Interviewer: The target is S100 calcium binding protein A13.

Target sequence: MATEPLTELEAAIETVVTTFVTFAGQEGRKGSLNASEFKELVTKQLPHLLKDVSLDEKMRSLDVNQDSELRFHEYWRLIGELAKGLRKDKMAKKK

Starting binder: MPSVADMTPAELKAEAKENADLAEEEAEELKDKNKKAAKKYAKFIKKLAKKNSDRMTLEFLVPFSNVLLIIVLHLAQ

The two are predicted to dock like this:
């Protein structure tokens, strides 16, 4: 437990950022995920949310520059897309 | 789902504001600490979106607004 309390919101955001840093730091290029690192991140950390998704297609759709690497803003965009999908489930109480 | 990279700055601002407004509305169901934090971040997102036309900032804010909203909905359960 942290000695200075993060709110649950802050802790969730920290986890999303540190997840990227953890997997993107394995190669020589800072701040990006190559295809192997992206697939490992998804397999280990997002297996349920991206279960039926072609990872090659997903990476290609996120990789605007088509250099086979995802920068943090492309990863962050994926996270936002996943969050938007998850909120449909949570918003069921508003129906 | 449109990519933020394909959106205009005006579209990015509108989506960030819409998501932040929803998060602020949903925050009413949270306990005091979480309610205050969620409303603070929602207002922060809207303020930055209004003050900034920088694409890099706006492309960060839209995903952030969706992340904020899902966390608020999770906490409201």
């Amino acid at each position: 437990m942290a000695t200075e309390p993060l709110t649950e919101l802050e802790a969730a955001i920290e986890t999303v950022v540190t997840t990227f840093v953890t997997f993107a730091g394995q190669e020589g290029r800072k701040g990006s995920l190559n295809a192997s690192e992206f697939k490992e991140l998804v397999t280990k950390q997002l297996p349920h949310l991206l279960k039926d998704v072609s990872l090659d297609e997903k990476m290609r759709s996120l990789d605007v520059n088509q250099d086979s690497e995802l920068r943090f803003h492309e990863y962050w965009r994926l996270i936002g897309e996943l969050a938007k999908g998850l909120r449909k489930d949570k918003m069921a109480k508003k129906k | 789902m449109p990519s933020v990279a394909d959106m205009t700055p005006a579209e990015l601002k509108a989506e960030a504001k819409e998501n932040a407004d929803l998060a602020e509305e949903e925050a009413e169901e949270l306990k005091d600490k979480n309610k205050k934090a969620a409303k603070k971040y929602a207002k922060f997102i809207k303020k930055l979106a209004k003050k900034n036309s920088d694409r890099m900032t706006l492309e960060f804010l839209v995903p952030f607004s969706n992340v904020l909203l899902i966390i608020v909905l999770h906490l409201a359960q």

All structures and outcomes here are computed, not measured.

What's the verdict on I71L?

Designer: Unfavourable, with weaker predicted binding. Ile71, in the binder's third helix, rests against the target's Leu9 and Ala12. Leucine is the same size but branches differently, so shape may matter here. The variant has no reliable bound structure to check that against.

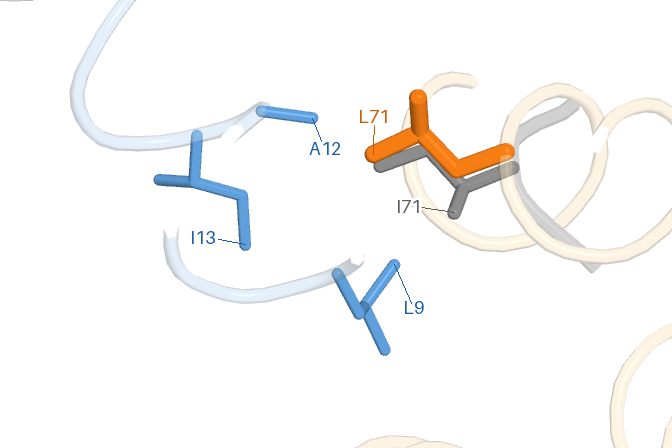
I71L beside target Leu9, Ala12 and Ile13, with the old side chain gray, the new one orange and target residues blue. Each close-up shows one of several predicted models, with close polar atoms joined by dashes; the text follows the consensus of the predictions, so the two can differ.

Interviewer: Could you say whether E15L+N66S is a favourable change?

Designer: No, it is predicted to be unfavourable. Glu15, in the binder's first helix, forms a salt bridge with target Lys84. Asn66, in the third, touches target Ala83 and Lys84 and hydrogen-bonds to Arg87. Leucine removes the charge and serine shortens the reach, but the new contacts are uncertain and neither replacement can be blamed alone.

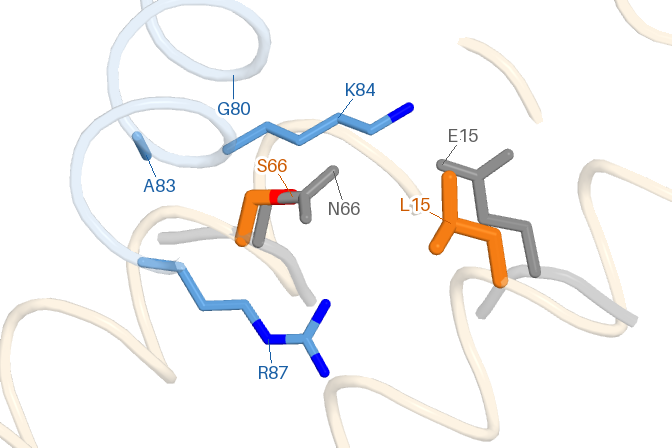
E15L+N66S with target Gly80, Ala83, Lys84 and Arg87.

Interviewer: If the reference, still the starting design, acquires S3K+I71W, which way does binding move?

Designer: Sharply downward, by prediction. Binder Ser3 sits in a loop with no consistent target contact. That makes the bulky tryptophan, introduced beside target Leu9 and Ala12, the likelier cause, although the replacements come together and the variant can't be placed reliably.

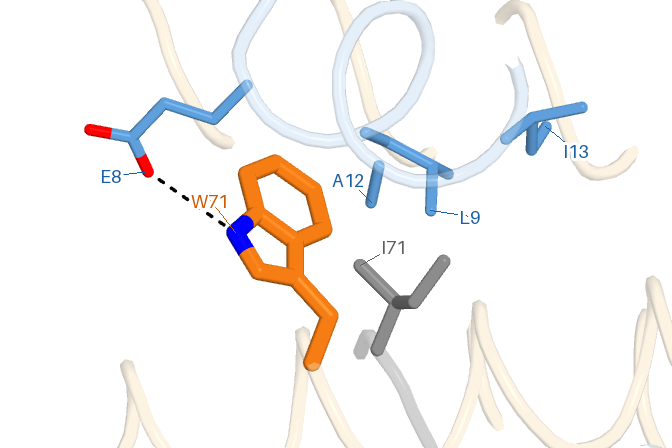
I71W with target Glu8, Leu9, Ala12 and Ile13.

Interviewer: Is the E15W variant worth pursuing?

Designer: No, it is predicted to bind far worse. A large neutral ring can't reproduce the salt bridge from binder Glu15 to target Lys84. That is a plausible cause, though the bound arrangement is unresolved.

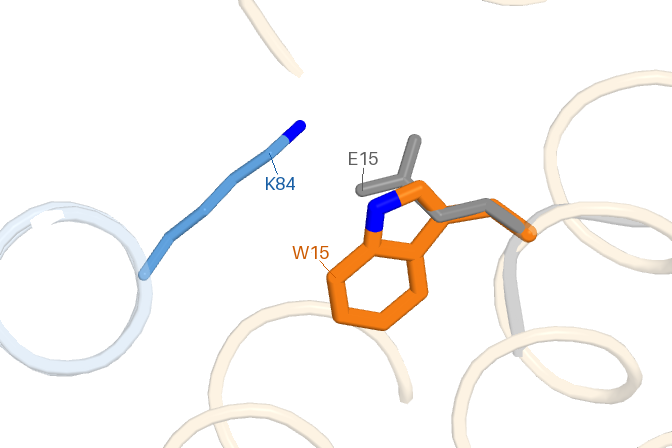
E15W laid onto the earlier design's pose, beside target Lys84.

Interviewer: What's the verdict on V67I?

Designer: Favourable: predicted binding improves, and this becomes the reference. Val67, in the binder's third helix, only grazes target Trp76, Ile79 and Ala83. Isoleucine adds a carbon and settles against Trp76, Ile79 and Gly80, apparently filling spare hydrophobic space. In the second helix, binder Asn34 gains a hydrogen bond to the backbone of target Leu9, and binder Tyr41 meets target Glu10.

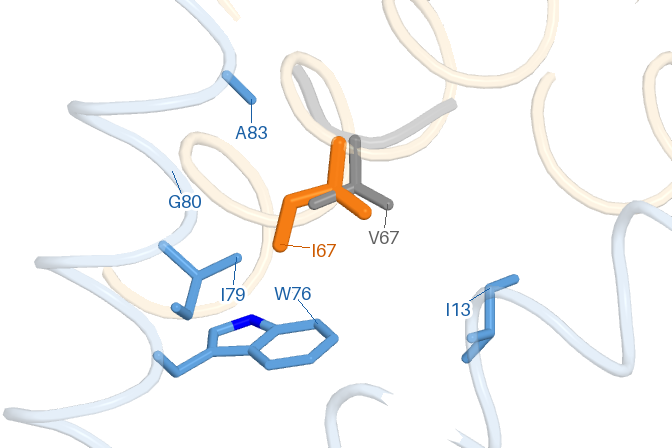
V67I with target Trp76, Ile79, Gly80 and Ala83.

Interviewer: Is A37L a favourable change?

Designer: No, the prediction is strongly unfavourable. Ala37, in the binder's second helix, just brushes target Thr7 and Leu9. There may be no room for leucine, though no dependable structure shows it. Light contact doesn't necessarily mean a cavity waiting to be filled.

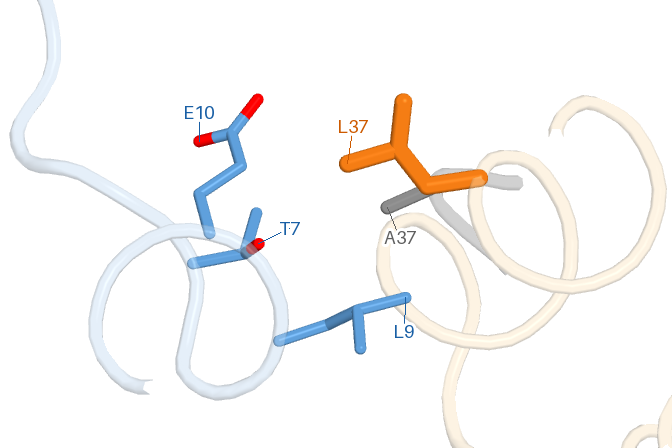
A37L with target Thr7, Leu9 and Glu10.

Interviewer: Suppose the reference acquires N66A. Where does binding go?

Designer: A long way down, in the model. Binder Asn66 lies against target Lys84 and hydrogen-bonds to Arg87. The new contacts are unknown, but alanine, like the earlier serine, is shorter and lacks the amide, suggesting that asparagine's reach and polarity suit this spot.

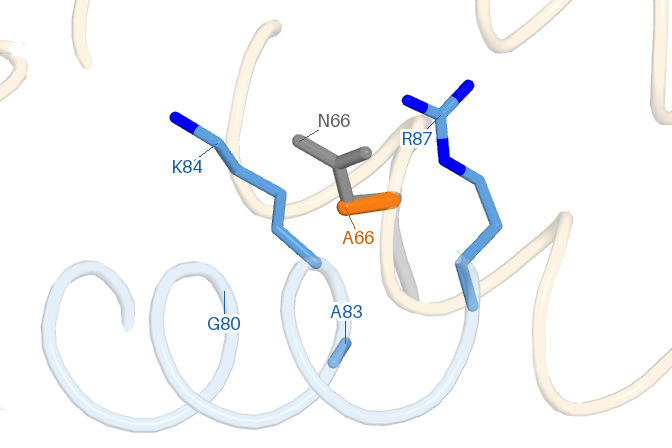
N66A with target Ala83, Lys84 and Arg87.

Interviewer: Is M1S worth pursuing?

Designer: Yes, it is predicted to bind better and becomes the reference. Met1, in the binder's opening loop, has no lasting contact, whereas serine hydrogen-bonds to target Lys84. A small polar residue seems a better neighbour for that charge. Binder Lys33 also gains a salt bridge to target Glu4, while the bridge from binder Glu59 to target Arg77 and the hydrogen bond from binder Asn66 to target Arg87 disappear.

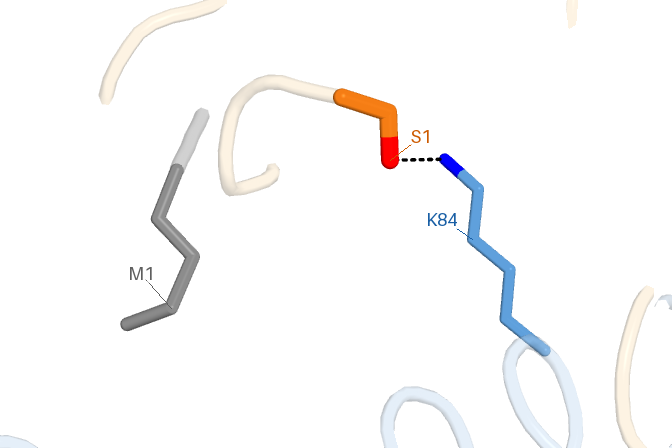
M1S beside target Lys84, with the old binder laid onto the new pose.

Interviewer: What's the verdict on E15Q?

Designer: Unfavourable, with much weaker predicted binding and no trustworthy pose. Glutamine keeps roughly the shape of binder Glu15 but lacks the charge that pairs with target Lys84. Leucine and tryptophan remove it too, so charge appears to matter in these designs.

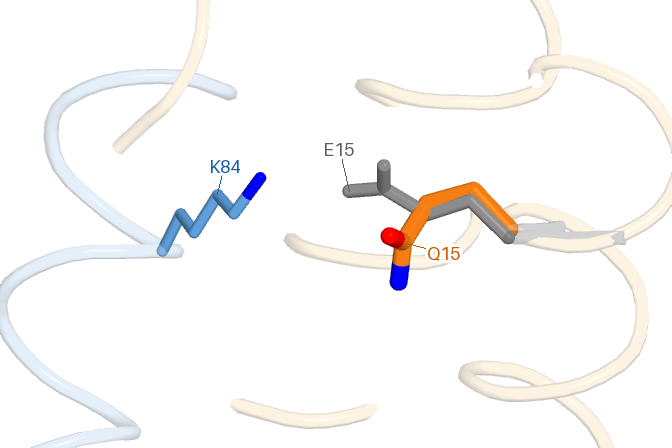
E15Q laid onto the earlier design's pose, beside target Lys84.

Interviewer: Could you say whether P63D+I70V is favourable?

Designer: Yes, strongly favourable in the prediction, and both replacements join the reference. In the binder's third helix, Pro63 touches target Trp76 and Arg77. Aspartate instead touches Arg77 and Gly80 and forms a salt bridge with the arginine. Binder Val70 keeps isoleucine's contacts with target Ala83, Leu86, Arg87 and Lys90. The new charge pair is an attractive explanation, but this variant doesn't isolate it.

Elsewhere, the backbone of binder Pro2 hydrogen-bonds to target Lys84, binder Met56 reaches target His73, and binder Asn66 regains its bond to target Arg87. Binder Glu15 loses its salt bridge, so that pairing isn't always needed.

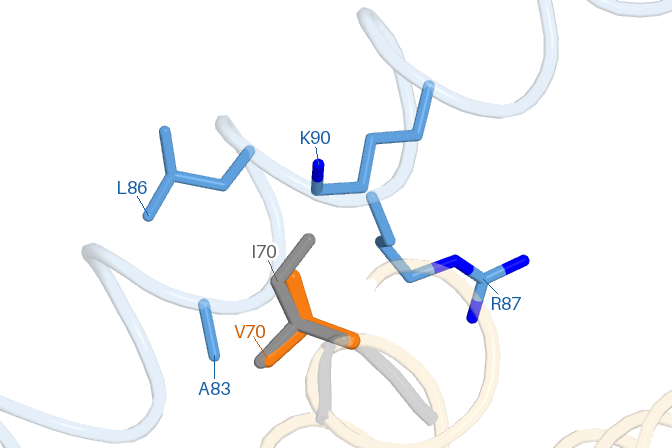
I70V with target Ala83, Leu86, Arg87 and Lys90.

Interviewer: If the reference acquires V72W, which way does binding move?

Designer: Steeply downward, by prediction. Val72, in the binder's third helix, hardly reaches target Leu9, and tryptophan does pack against it. But binder Asn34 loses its hydrogen bonds to the backbone of target Glu8 and Leu9, and binder Tyr41 leaves target Ile13. The ring may wedge the second helix away.

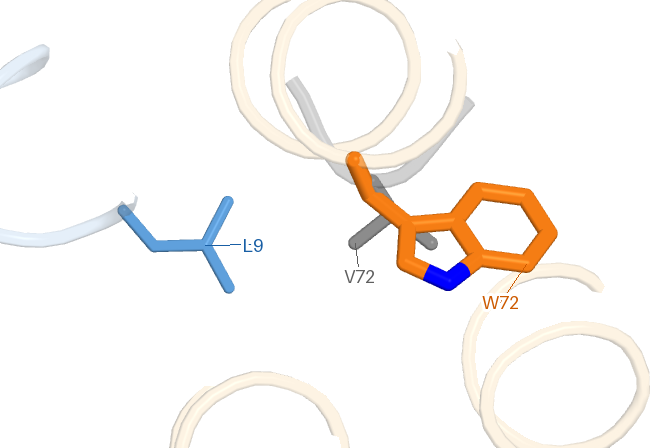
V72W with target Leu9.

Interviewer: Is the M56Y+V70A variant worth pursuing?

Designer: Not for binding, which is predicted to be about the same, so the reference stays. Tyrosine at binder position 56 touches target His73 as methionine does. Alanine at 70 keeps target Ala83 but gives up Leu86, Arg87 and Lys90.

Binder Pro2 also loses its bond to target Lys84, and binder Asp63 its contact with target Gly80, while binder Glu59 regains its bridge to target Arg77. The contacts don't clearly explain why the losses cost so little.

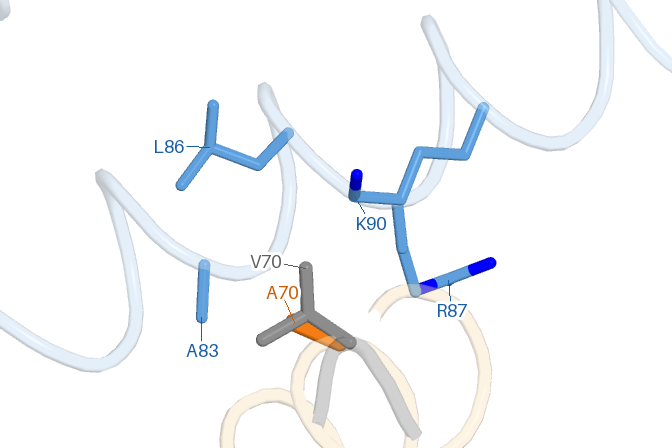
V70A with target Ala83, Leu86, Arg87 and Lys90.

Interviewer: What's the verdict on N34Q+M56E?

Designer: Unfavourable, with weaker modelled binding. Binder Asn34 hydrogen-bonds to target Glu8 and to the backbone of Glu8 and Leu9. The longer glutamine keeps the Leu9 bond but merely touches Glu8, perhaps because its amide overshoots. Glutamate at binder position 56 still contacts target His73, though its added charge could share the blame.

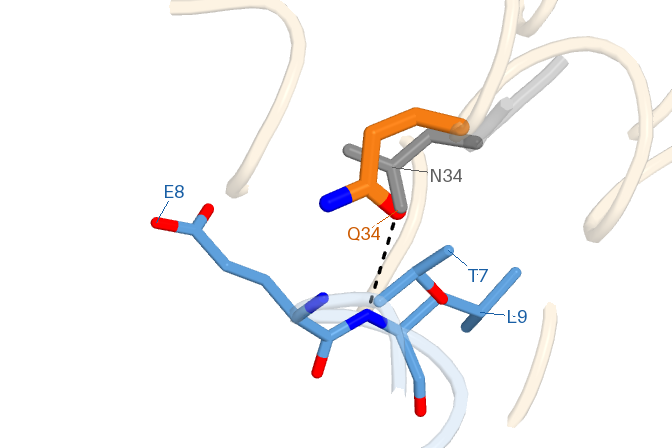
N34Q with target Thr7, Glu8 and Leu9.

Interviewer: Is I67L+L75Y a favourable change?

Designer: No, it is predicted to be very unfavourable. Leucine at binder position 67 holds target Trp76 and Ile79 but loses Gly80 and Ala83. Near the end of the same helix, tyrosine at 75 keeps target Glu8 and loses Leu9. Binder Val4 and Asp63 also let go of target Arg77, which pairs with binder Glu59 instead. Either replacement might disturb how the helix sits.

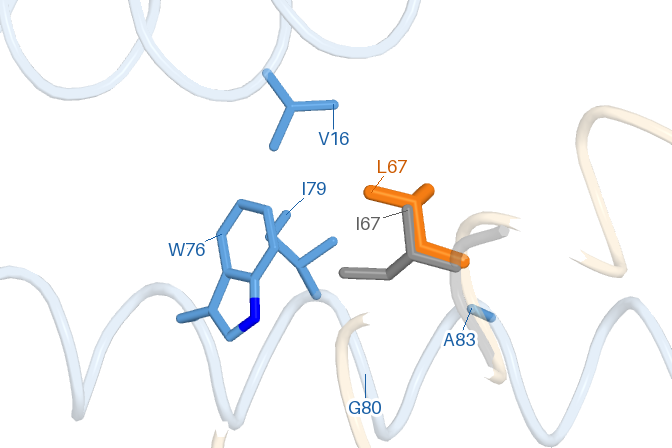
I67L with target Trp76, Ile79, Gly80 and Ala83.

Interviewer: Suppose the reference takes on K33S. Where does binding go?

Designer: Probably nowhere: the prediction stays about flat, and the reference is unchanged. Lys33, in the binder's second helix, now only skims target Glu4 and Thr7, and serine skims Thr7. Binder Lys31 gains a salt bridge to target Glu8 without evident net benefit. Position 33 looks peripheral.

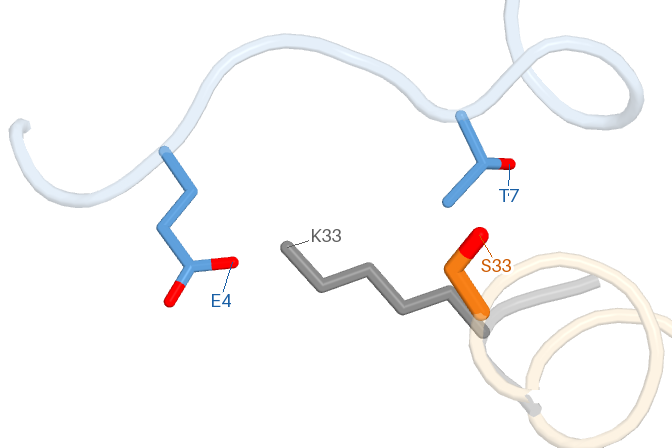
K33S with target Glu4 and Thr7.

Interviewer: Is D63G worth pursuing?

Designer: No, it is expected to bind far worse. Glycine loses binder Asp63's salt bridge with target Arg77 and only faintly contacts target Trp76 and Gly80. Its flexibility may also loosen the helix. Binder Pro2 loses its bond to target Lys84 and binder Val70 leaves target Lys90, and the return of binder Glu15's bridge to Lys84 doesn't compensate.

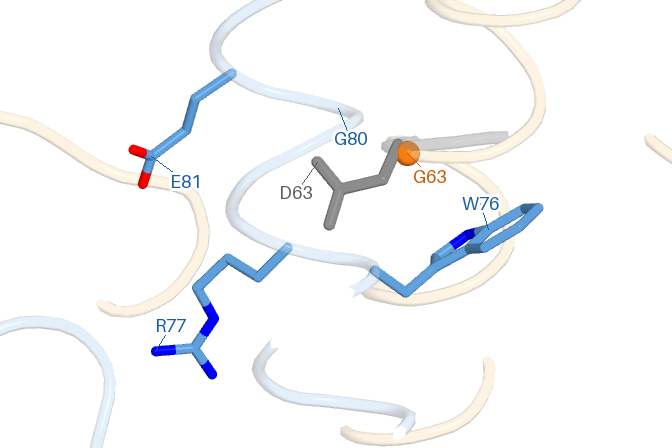
D63G with target Trp76, Arg77 and Gly80.

Interviewer: What's the verdict on S1W+N66Y?

Designer: Unfavourable, with much weaker computed binding. Tryptophan at binder position 1 lies against target Glu81, Lys84 and Gly85, and tyrosine at 66 against target Gly80, Ala83 and Lys84. Gone are serine's hydrogen bond to Lys84 and asparagine's to Arg87. Aromatic bulk seems a poor exchange on this charged surface, though the two effects can't be separated.

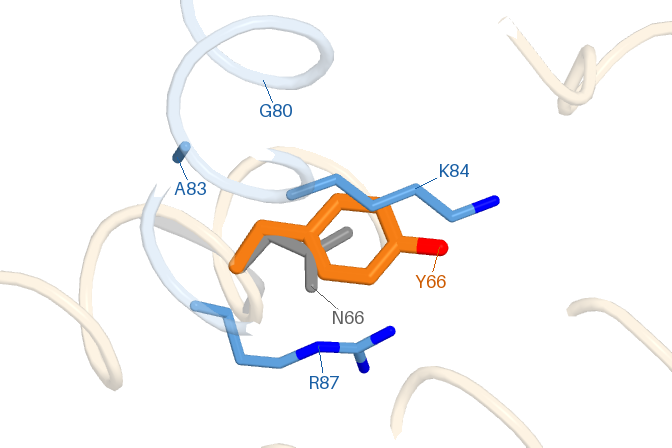
N66Y with target Gly80, Ala83, Lys84 and Arg87.

Interviewer: Could you say whether N34D+D63N is favourable?

Designer: No, it is strongly unfavourable in the model. Aspartate at binder position 34 keeps the bonds to the backbone of target Glu8 and Leu9 and adds one to Thr7, but puts a negative charge beside Glu8. Asparagine at binder position 63 keeps target Gly80 and loses Arg77, salt bridge included. New repulsion and lost attraction may both contribute.

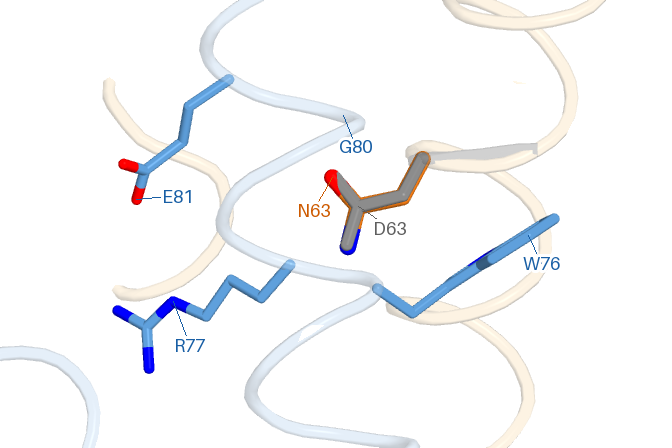
D63N with target Trp76, Arg77 and Gly80.

Interviewer: Which design comes out best overall?

Designer: The one carrying M1S+P63D+V67I+I70V. It is predicted to bind far better than the start, with a confidently modelled interface.

Its sequence: SPSVADMTPAELKAEAKENADLAEEEAEELKDKNKKAAKKYAKFIKKLAKKNSDRMTLEFLVDFSNILLVIVLHLAQ

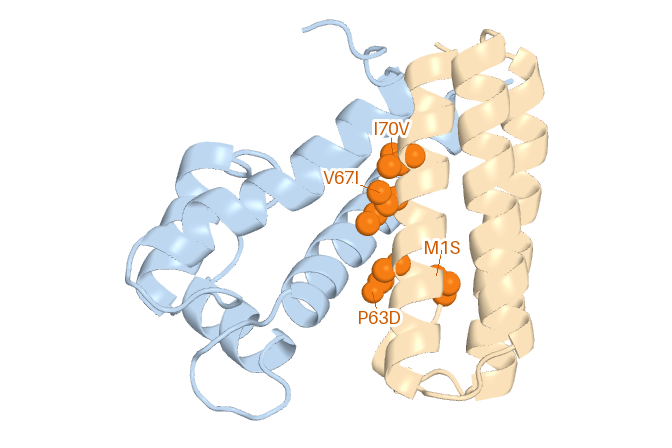
The whole final complex, with the target pale blue, the binder pale orange and the side chains of M1S+P63D+V67I+I70V as orange spheres.

Interviewer: What does this target want from a binder?

Designer: The predictions favour a closely fitted hydrophobic face on the third helix. Binder Phe60, Phe64 and Ile67 gather around target Trp76, while binder Leu68, Ile71 and Leu75, joined by Tyr41, cover target Leu9. Binder Val70 and Leu73 lie along target Arg87 and Lys90. Isoleucine fares best among the residues tried at 67 and 71.

Around that face, they favour well-matched polar groups on the binder: aspartate at 63 for target Arg77, serine at 1 for Lys84, asparagine at 66 for Arg87, and asparagine at 34 for Glu8 and the nearby backbone. Binder Glu15 is worth keeping, since every variant replacing it fares worse, although its salt bridge is absent from the final model.

Binder positions 33, 56 and 70 appear to allow some variation. The predictions argue against extra bulk at 37, 71 or 72, aromatics at 1 and 66 together, removing the charge at 63 and, more tentatively, placing an acid at 34 beside the target's Glu8.